# A Nanobody Against a Bacterial L-Dopachrome Isomerase

The surface we are looking at, on a bacterial L-dopachrome isomerase, was mostly loops and parts of helices. Under the nanobody lay the target's N-terminal methionine, a tyrosine, several basic side chains, and a C-terminal stretch bearing a tryptophan and a phenylalanine.

Here is the target: MPYIKVQTNQEVEAEQGLLKKLSAEMAEKLGKPESYVMTAMEADLKMTFGGSTEKTAFVEVNSIGLKQSMTAELSKFICEFLEKELGIDKDRIYIKFSDVPRVMWGWDGNTF

And here is the starting nanobody: EVQLVESGGGLVQAGGSLRLSCAASGFTISDAILDWYRQAPGKQRVVVASIINDDMLYYSNSVKGRFTISRDNAKNTVYLQMNSLKPEDTAVYYCAALKLDGDEGGSYLYWGQGTQVTVSS

Predicted starting complex, target first:
């Protein structure tokens, strides 16, 4: 039940392909079936980081049962992924990790 | 040490029934999310039925009304009763268990080996 959202000021030509790669990799790293994974992207946003309009991204990683001990490895992967795929310097990427209780995650008209 | 073992697959005529079993060892299924997946030749593995919690079952539209997922916590076993089988149901069926550890967070996903179901017309 992961939801990964990427916001960036970069144009992204192959968004669907990028999101599919991210979904598969994040499913494995989070220990979830990919059938429960959602990824989304907002590109071409007006953004600043450190007072600069240079390339930047903000990433949200939400999951049921997200261990704090996983976040360093996930941060490394996501930053490397976005640097490779979008050319965004790793020091201009923020990531927010959220562990979500089962009852706070709705699906199919109910909760987990 | 953790193991999921499916059984009950086989060859069946269209309109027939099968009951799949998935026996778990090395962990307790009572609070896990329990799924049955299937994978037809050349297709992606897809979920067909789930026990999400005590009050929530899920069925894909392709099997709703024909398949029933259930569990026996005392036997640590999950079942898939498959009725009114169609040739389109031909696939390898996999049991999966997602164990969500609450105290430190985290999750553990376990897969069975799969059992073949073949529905002849």
């Amino acid at each position: 039940m992961p939801y990964i959202k990427v916001q960036t000021n970069q144009e992204v030509e192959a968004e669907q392909g990028l999101l599919k790669k991210l979904s598969a990799e994040m499913a494995e790293k989070l220990g979830k079936p990919e059938s429960y994974v959602m990824t989304a992207m907002e590109a071409d946003l007006k953004m600043t980081f450190g007072g600069s309009t240079e390339k930047t991204a903000f990433v949200e990683v939400n999951s049921i049962g997200l261990k704090q001990s996983m976040t360093a490895e996930l941060s490394k992967f996501i930053c490397e992924f976005l640097e490779k795929e979008l050319g965004i310097d790793k020091d201009r990427i923020y990531i927010k990790f959220s562990d979500v209780p089962r009852v706070m995650w709705g699906w199919d008209g109910n909760t987990f | 040490e953790v193991q999921l073992v499916e059984s009950g697959g086989g060859l069946v005529q269209a309109g027939g029934s099968l009951r799949l079993s998935c026996a778990a060892s090395g962990f307790t299924i009572s609070d896990a999310i329990l799924d049955w997946y299937r994978q037809a030749p050349g297709k992606q593995r897809v979920v067909v039925a789930s026990i999400i919690n005590d009050d929530m079952l899920y069925y894909s539209n392709s099997v709703k009304g024909r398949f029933t997922i259930s569990r026996d916590n005392a036997k640590n076993t999950v079942y898939l009763q498959m009725n009114s089988l169609k040739p389109e149901d031909t696939a390898v069926y996999y049991c999966a268990a997602l164990k969500l550890d609450g105290d430190e967070g985290g999750s553990y996903l376990y897969w069975g080996q799969g059992t073949q179901v073949t529905v002849s017309s």

Every structure and every verdict on binding was predicted, not measured. Numbering runs sequentially along each chain, with no antibody scheme.

At the outset, the nanobody's CDR1 met target Tyr36, Arg102 and Phe112, CDR2 covered the stretch from target Trp107 to Phe112, and CDR3 lay across target Met1, Lys32, Pro33 and Ile64. In each round, a script made substitutions in the parent sequence, meaning the best design so far.

## Round 1

N53D, L100H and Y108F came together and were strongly disfavored by the calculation. In the parent sequence, binder Asn53 hydrogen-bonded to the backbone of target Thr111 and Phe112, binder Leu100 rested against target Met1, Ile64 and Arg102, and binder Tyr108 grazed target Lys67. The variant could not be placed reliably. New charge or polarity at close contacts may have hurt, but no single substitution could be blamed.

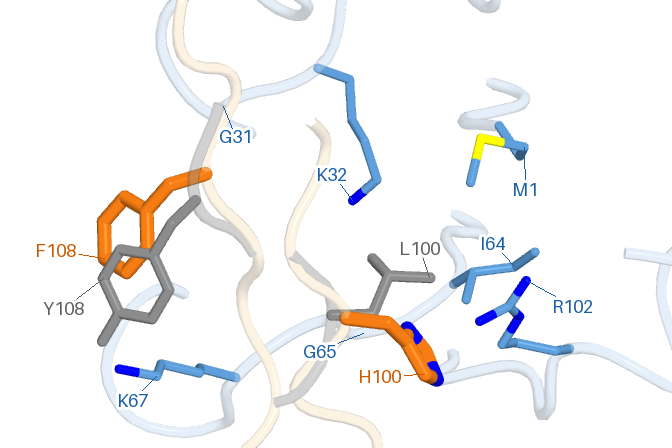
L100H and Y108F are laid onto the earlier pose, old side chains gray and new ones orange, with target residues including Met1, Ile64, Lys67 and Arg102 in blue. Here and below, any dashes link polar atoms that lie close in one sampled model; the text goes by what most predictions agree on, which may be fewer bonds.

## Round 2

E104R, in CDR3, was neither favored nor disfavored, so it was not kept. Glutamate and arginine alike only brushed target Lys67, which probably explained why reversing the charge mattered so little.

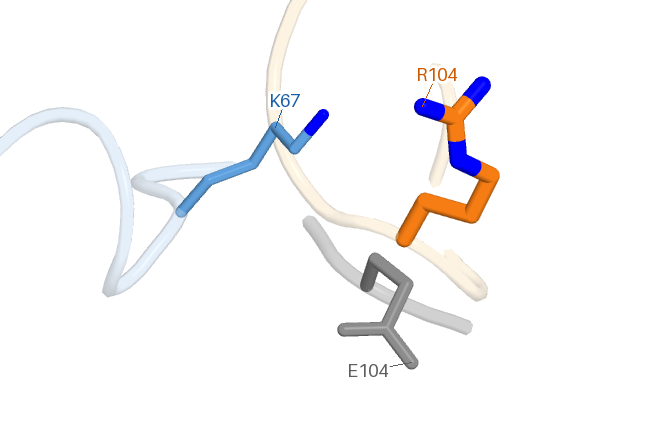
E104R is shown with target Lys67.

## Round 3

The calculation strongly disfavored I33Y, in CDR1. The binder's isoleucine had nestled against target Arg102 and Phe112, and with tyrosine no dependable complex emerged. Perhaps the larger, rigid ring fitted that space poorly.

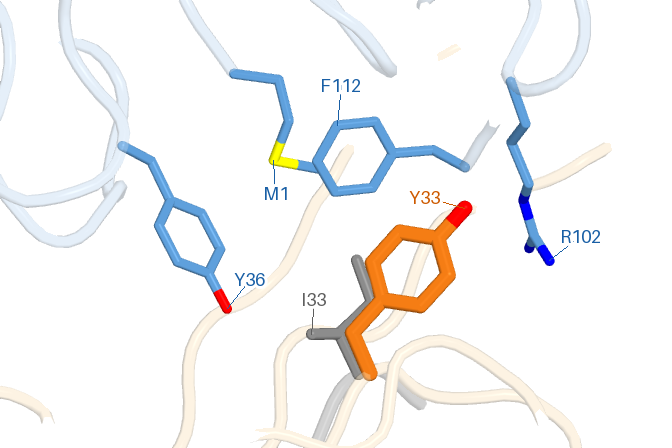
I33Y appears among target Met1, Tyr36, Arg102 and Phe112.

## Round 4

At the same position, I33A was also heavily disfavored, leaving the starting design in place. Again the docking was uncertain. Alanine was presumably too short to reach target Arg102 and Phe112, and taken with tyrosine, it suggested a site that suited a medium-sized hydrophobic side chain.

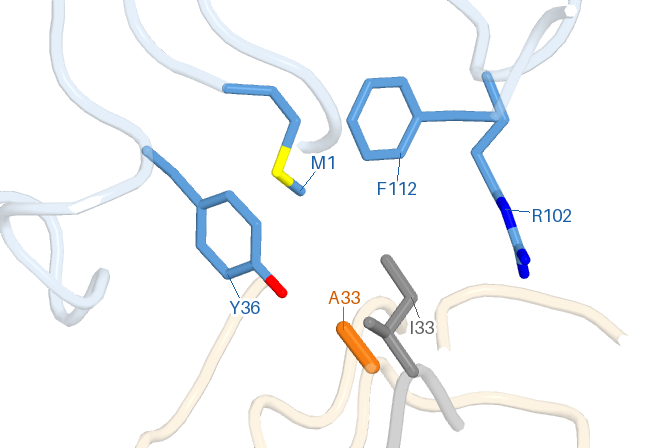
I33A is drawn with target Met1, Tyr36, Arg102 and Phe112.

## Round 5

M56H in CDR2 and S107A in CDR3 were favored by the calculation, and both entered the parent sequence. Binder His56 kept methionine's packing against target Trp107 and Asn110, and added hydrogen bonds to target Asp108 and the Thr111 backbone. Next door, the backbone of binder Asp55 gained a hydrogen bond to target Asn110.

Binder Ala107 still leaned on target Lys32, but gave up serine's hydrogen bonds to that lysine and to the backbone of target Leu30 and Gly31. Histidine, whose ring can both pack and hydrogen-bond, offered a plausible explanation, although neither substitution was tried alone.

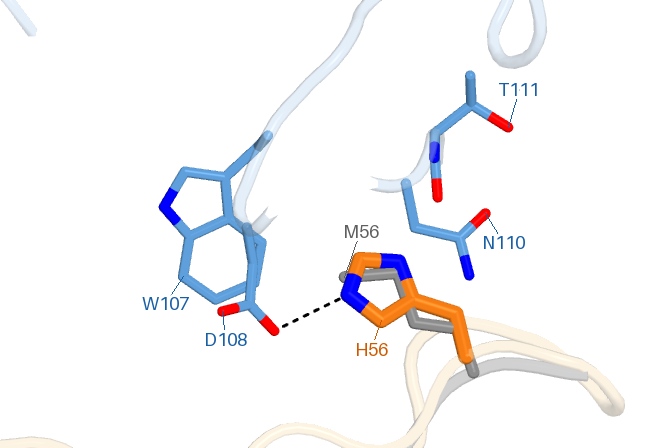
M56H is shown beside target Trp107, Asp108, Asn110 and Thr111.

## Round 6

H56R was disfavored, and histidine stayed. Arginine formed a salt bridge with target Asp108 and hydrogen-bonded to the backbone there and at Trp107, but no longer packed against that tryptophan. Binder Asn53 and Asp55 also lost their hydrogen bonds to the target. An attractive charge pair apparently could not repay the disturbance to its neighbors.

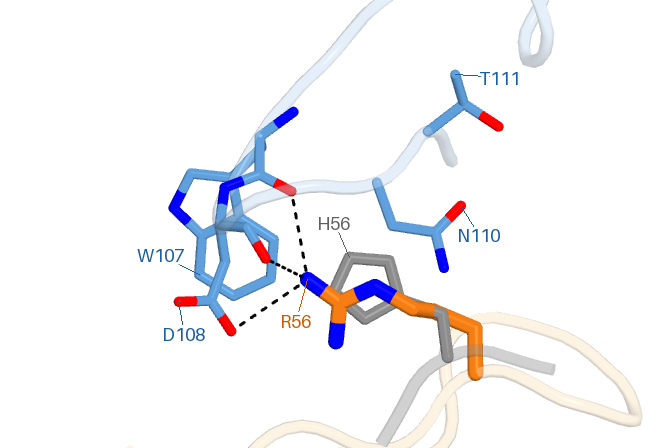
H56R appears with target Trp107, Asp108, Asn110 and Thr111.

## Round 7

I52A, G105W and G106L were disfavored by a wide margin. Binder Ile52 had packed against target Trp107 and Phe112, its backbone hydrogen-bonded to target Arg102. Alanine held none of this, and the bonds from binder Asn53 and Asp55 vanished too. In CDR3, Trp105 settled against target Lys67 while Leu106 skimmed target Gly65. A loosened CDR2 seemed a likely cause, though replacing flexible glycines may also have hurt.

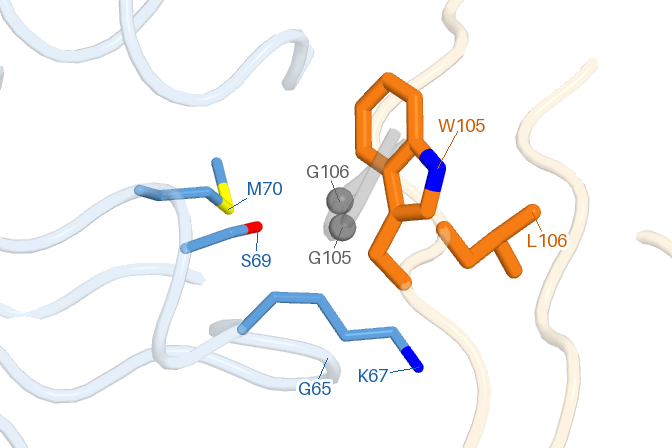
G105W and G106L are drawn with target Gly65, Lys67, Ser69 and Met70.

## Round 8

The calculation disfavored I33Q with L57H. Binder Gln33 exchanged packing against target Phe112 for a hydrogen bond to target Tyr36, while binder position 57 stayed in glancing contact with target Asp108. That fitted a preference for isoleucine at 33, though the pairing left room for doubt.

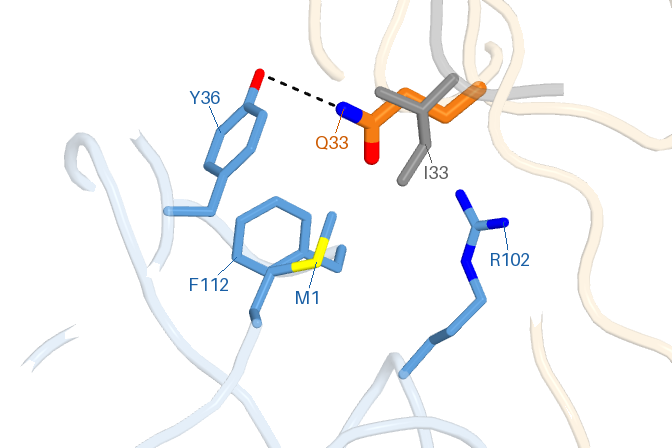
I33Q is shown among target Met1, Tyr36, Arg102 and Phe112.

## Round 9

I52V and A107D came out about level with the parent sequence, which stood. Binder Val52 preserved the packing against target Trp107 and Phe112 and the backbone bond to Arg102, so a smaller branched side chain seemed sufficient. Binder Asp107 lost alanine's contact with target Lys32 and merely grazed Gly31.

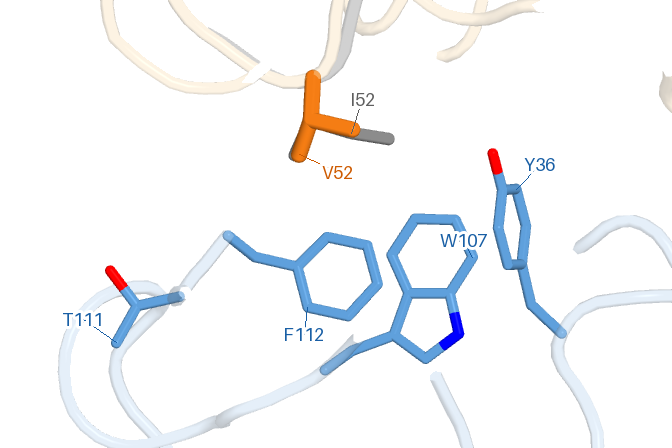
I52V appears with target Tyr36, Trp107, Thr111 and Phe112.

## Round 10

The calculation was indifferent to E104D, and it was dropped. Glutamate had brushed target Ser69 and Met70, and aspartate brushed target Lys67 instead. As with arginine earlier, this side chain seemed too peripheral to matter.

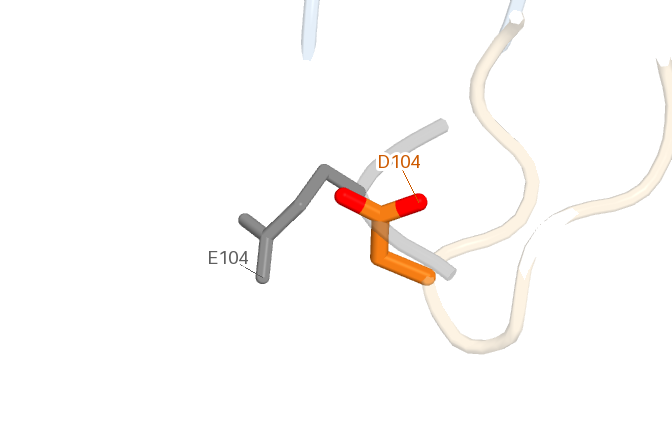
E104D is shown with no target residue near enough to draw.

## Round 11

D35A with S50R was strongly disfavored. Binder Asp35 and Ser50 had each hydrogen-bonded to target Tyr36, and the aspartate had packed against it as well. The variant gave no trustworthy arrangement. Removing one small polar partner while enlarging the other plausibly spoiled the fit around that tyrosine.

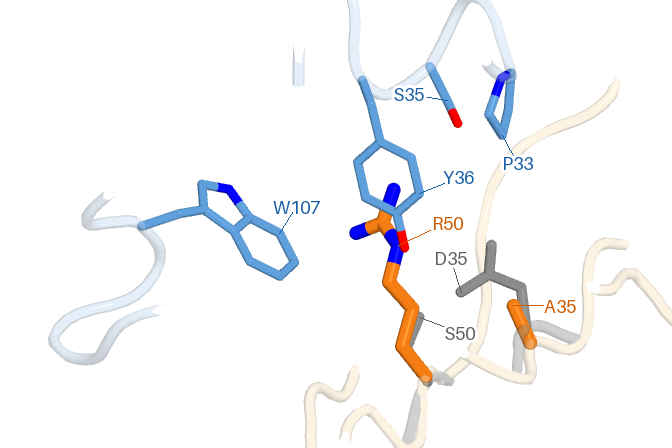
D35A and S50R are laid onto the earlier pose, with target Pro33, Ser35, Tyr36 and Trp107.

## Round 12

The calculation heavily disfavored the combination of I33Y, N53I and A107Q. Binder Tyr33 did find packing here, against target Met1 and Phe112, and binder Gln107 hydrogen-bonded to target Lys32 and the Leu30 backbone. But binder Ile53, now against target Arg102, lacked the amide that had held the backbone of target Thr111 and Phe112.

The backbone bonds from binder Ile52 and Asp55 also disappeared, as did the packing of binder His56 against target Trp107. The losses across CDR2 apparently outweighed the new contacts.

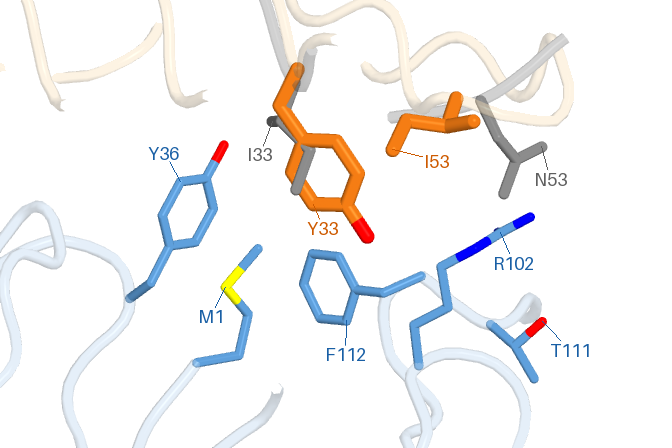
I33Y and N53I are drawn with target Met1, Tyr36, Arg102, Thr111 and Phe112.

## Round 13

H56S and G106Y were disfavored as a pair. Of histidine's contacts, binder Ser56 retained only the packing against target Asn110. Binder Tyr106 reached target Met70, but binder Asp55 lost its backbone bond and binder Ala107 came off target Lys32. Serine may have been too small to do the ring's job.

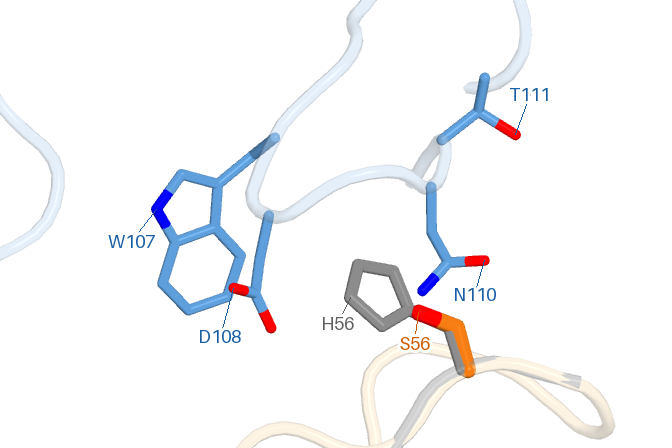
H56S appears beside target Trp107, Asp108, Asn110 and Thr111.

## Round 14

D31N and D35G, both in CDR1, were disfavored by the calculation. Binder Asn31 made a backbone hydrogen bond to target Arg102, which aspartate had only grazed in the parent sequence. Binder Gly35, however, let go of target Tyr36, and the framework's Tyr37 lost its bond to target Ser35. Suspicion again fell on removing Asp35.

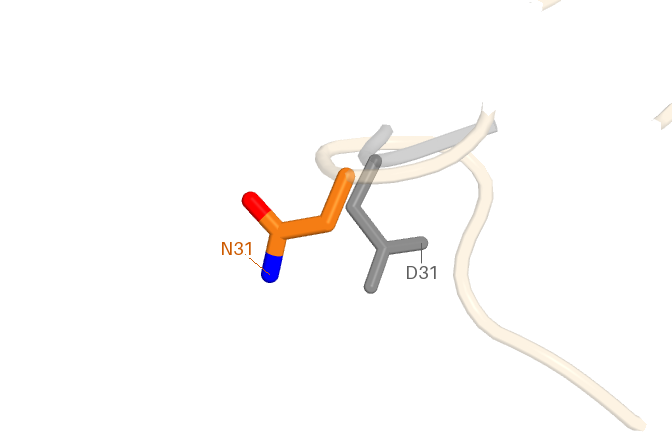
D31N is shown without target residues, none being close enough to draw.

## Round 15

On its own, D35K was strongly disfavored. Where the binder's aspartate had packed against and hydrogen-bonded to target Tyr36, lysine yielded no convincing complex. This isolated position 35. A short carboxylate can accept a hydrogen bond from a tyrosine hydroxyl, and the inability of lysine, alanine or glycine to do likewise could explain all three results.

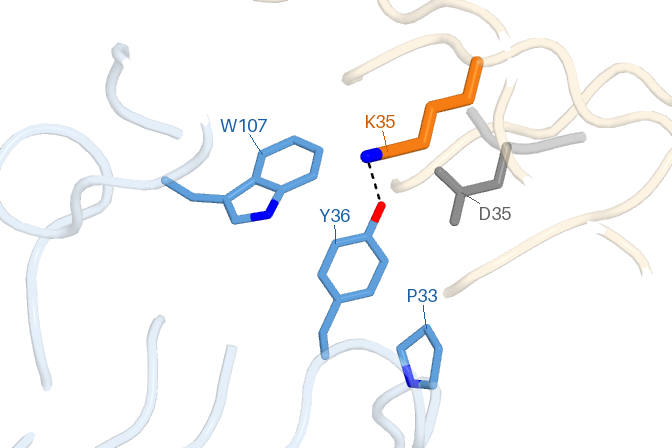
D35K is drawn with target Pro33, Tyr36 and Trp107.

## Round 16

The calculation favored Y108I, in CDR3, and it joined the parent sequence. The binder's tyrosine had made no lasting contact with the target, and isoleucine only skimmed target Gly31. The contacts did not explain the gain.

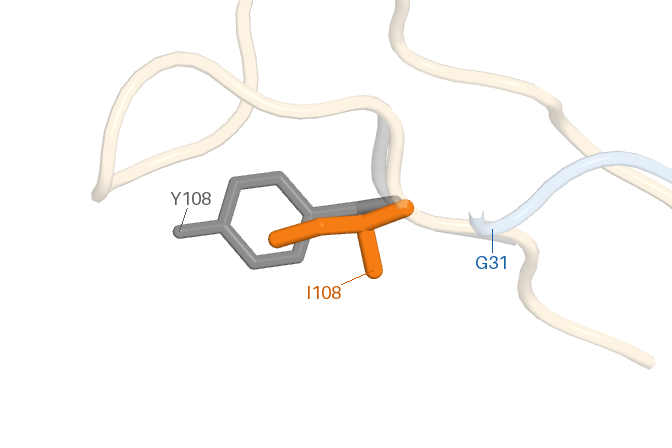
Y108I appears with target Gly31.

## Round 17

L57R, Y58F and L98F were neither favored nor disfavored, and none was carried forward. Binder Arg57, like leucine, only brushed target Asp108, while binder Phe58 kept target Trp107 but lost Asp108. Binder Phe98 still covered target Met1 and Pro33, exchanging Lys32 for Tyr36.

Elsewhere, binder Ile52 gained packing against target Tyr36, binder Asp31 lost a backbone bond to target Arg102, and binder Ala107 left target Lys32. Gains and losses may have cancelled.

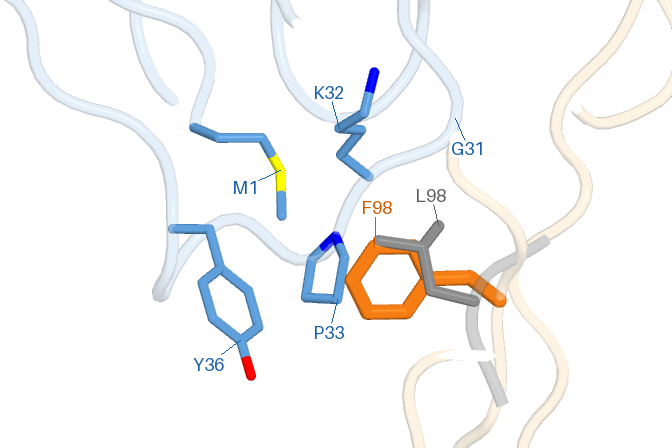
L98F is shown among target Met1, Gly31, Lys32, Pro33 and Tyr36.

## Round 18

A32F, D54P and K99L, one in each CDR, were favored by the calculation and kept. None of these positions steadily touched the target, before or after. Yet binder Asp101 gained a salt bridge to target Lys67, binder Glu104 a backbone hydrogen bond to target Ser69, and binder Leu109 packing against target Lys32.

Meanwhile, binder Leu98 left that lysine, and binder Asp31 lost its backbone bond to target Arg102. The substitutions may have reshaped the loops, but their individual roles stayed unknown.

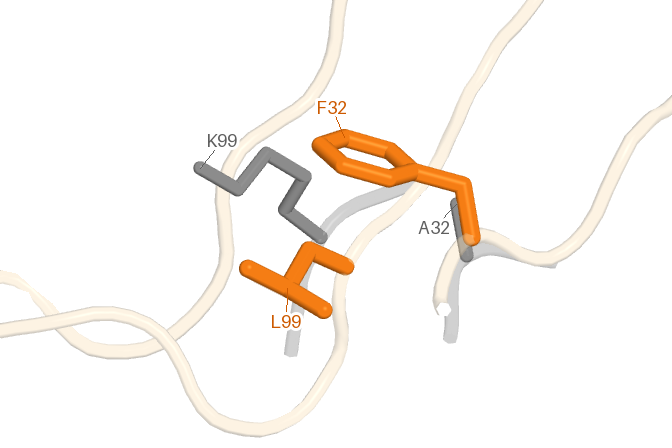
A32F and K99L are shown with no target residue close enough to draw.

## What this target wanted from a binder

The best design overall was this one: EVQLVESGGGLVQAGGSLRLSCAASGFTISDFILDWYRQAPGKQRVVVASIINPDHLYYSNSVKGRFTISRDNAKNTVYLQMNSLKPEDTAVYYCAALLLDGDEGGAILYWGQGTQVTVSS

It carried A32F, D54P, M56H, K99L, S107A and Y108I. The calculation strongly favored it over the start, although its predicted interface reached only moderate confidence.

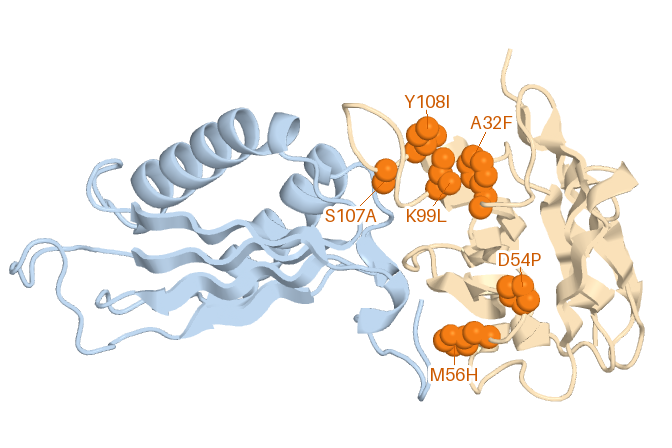
The whole final complex is shown with the target pale blue, the binder pale orange, and side chains that differ from the start as orange spheres.

So what should we take away? Around target Tyr36, the predictions favored small polar partners, above all binder Asp35, accompanied by Ser50. Against target Trp107 and Phe112, they favored branched hydrophobic side chains: isoleucine at binder position 33, and isoleucine or apparently valine at 52. Along the target's C-terminal loop, they favored the amide of binder Asn53 and the ring of His56, which combined packing with hydrogen bonding.

In CDR3, the favored design kept Leu98, Leu100 and Leu109 over the patch formed by target Met1, Lys32 and Pro33. Isoleucine was preferred to tyrosine at binder position 108, while 104 tolerated either charge.

What the predictions argued against was replacing the binder's Asp35, making its position 33 much larger or smaller, and buying a new contact, even a salt bridge, at the cost of CDR2's hydrogen bonds.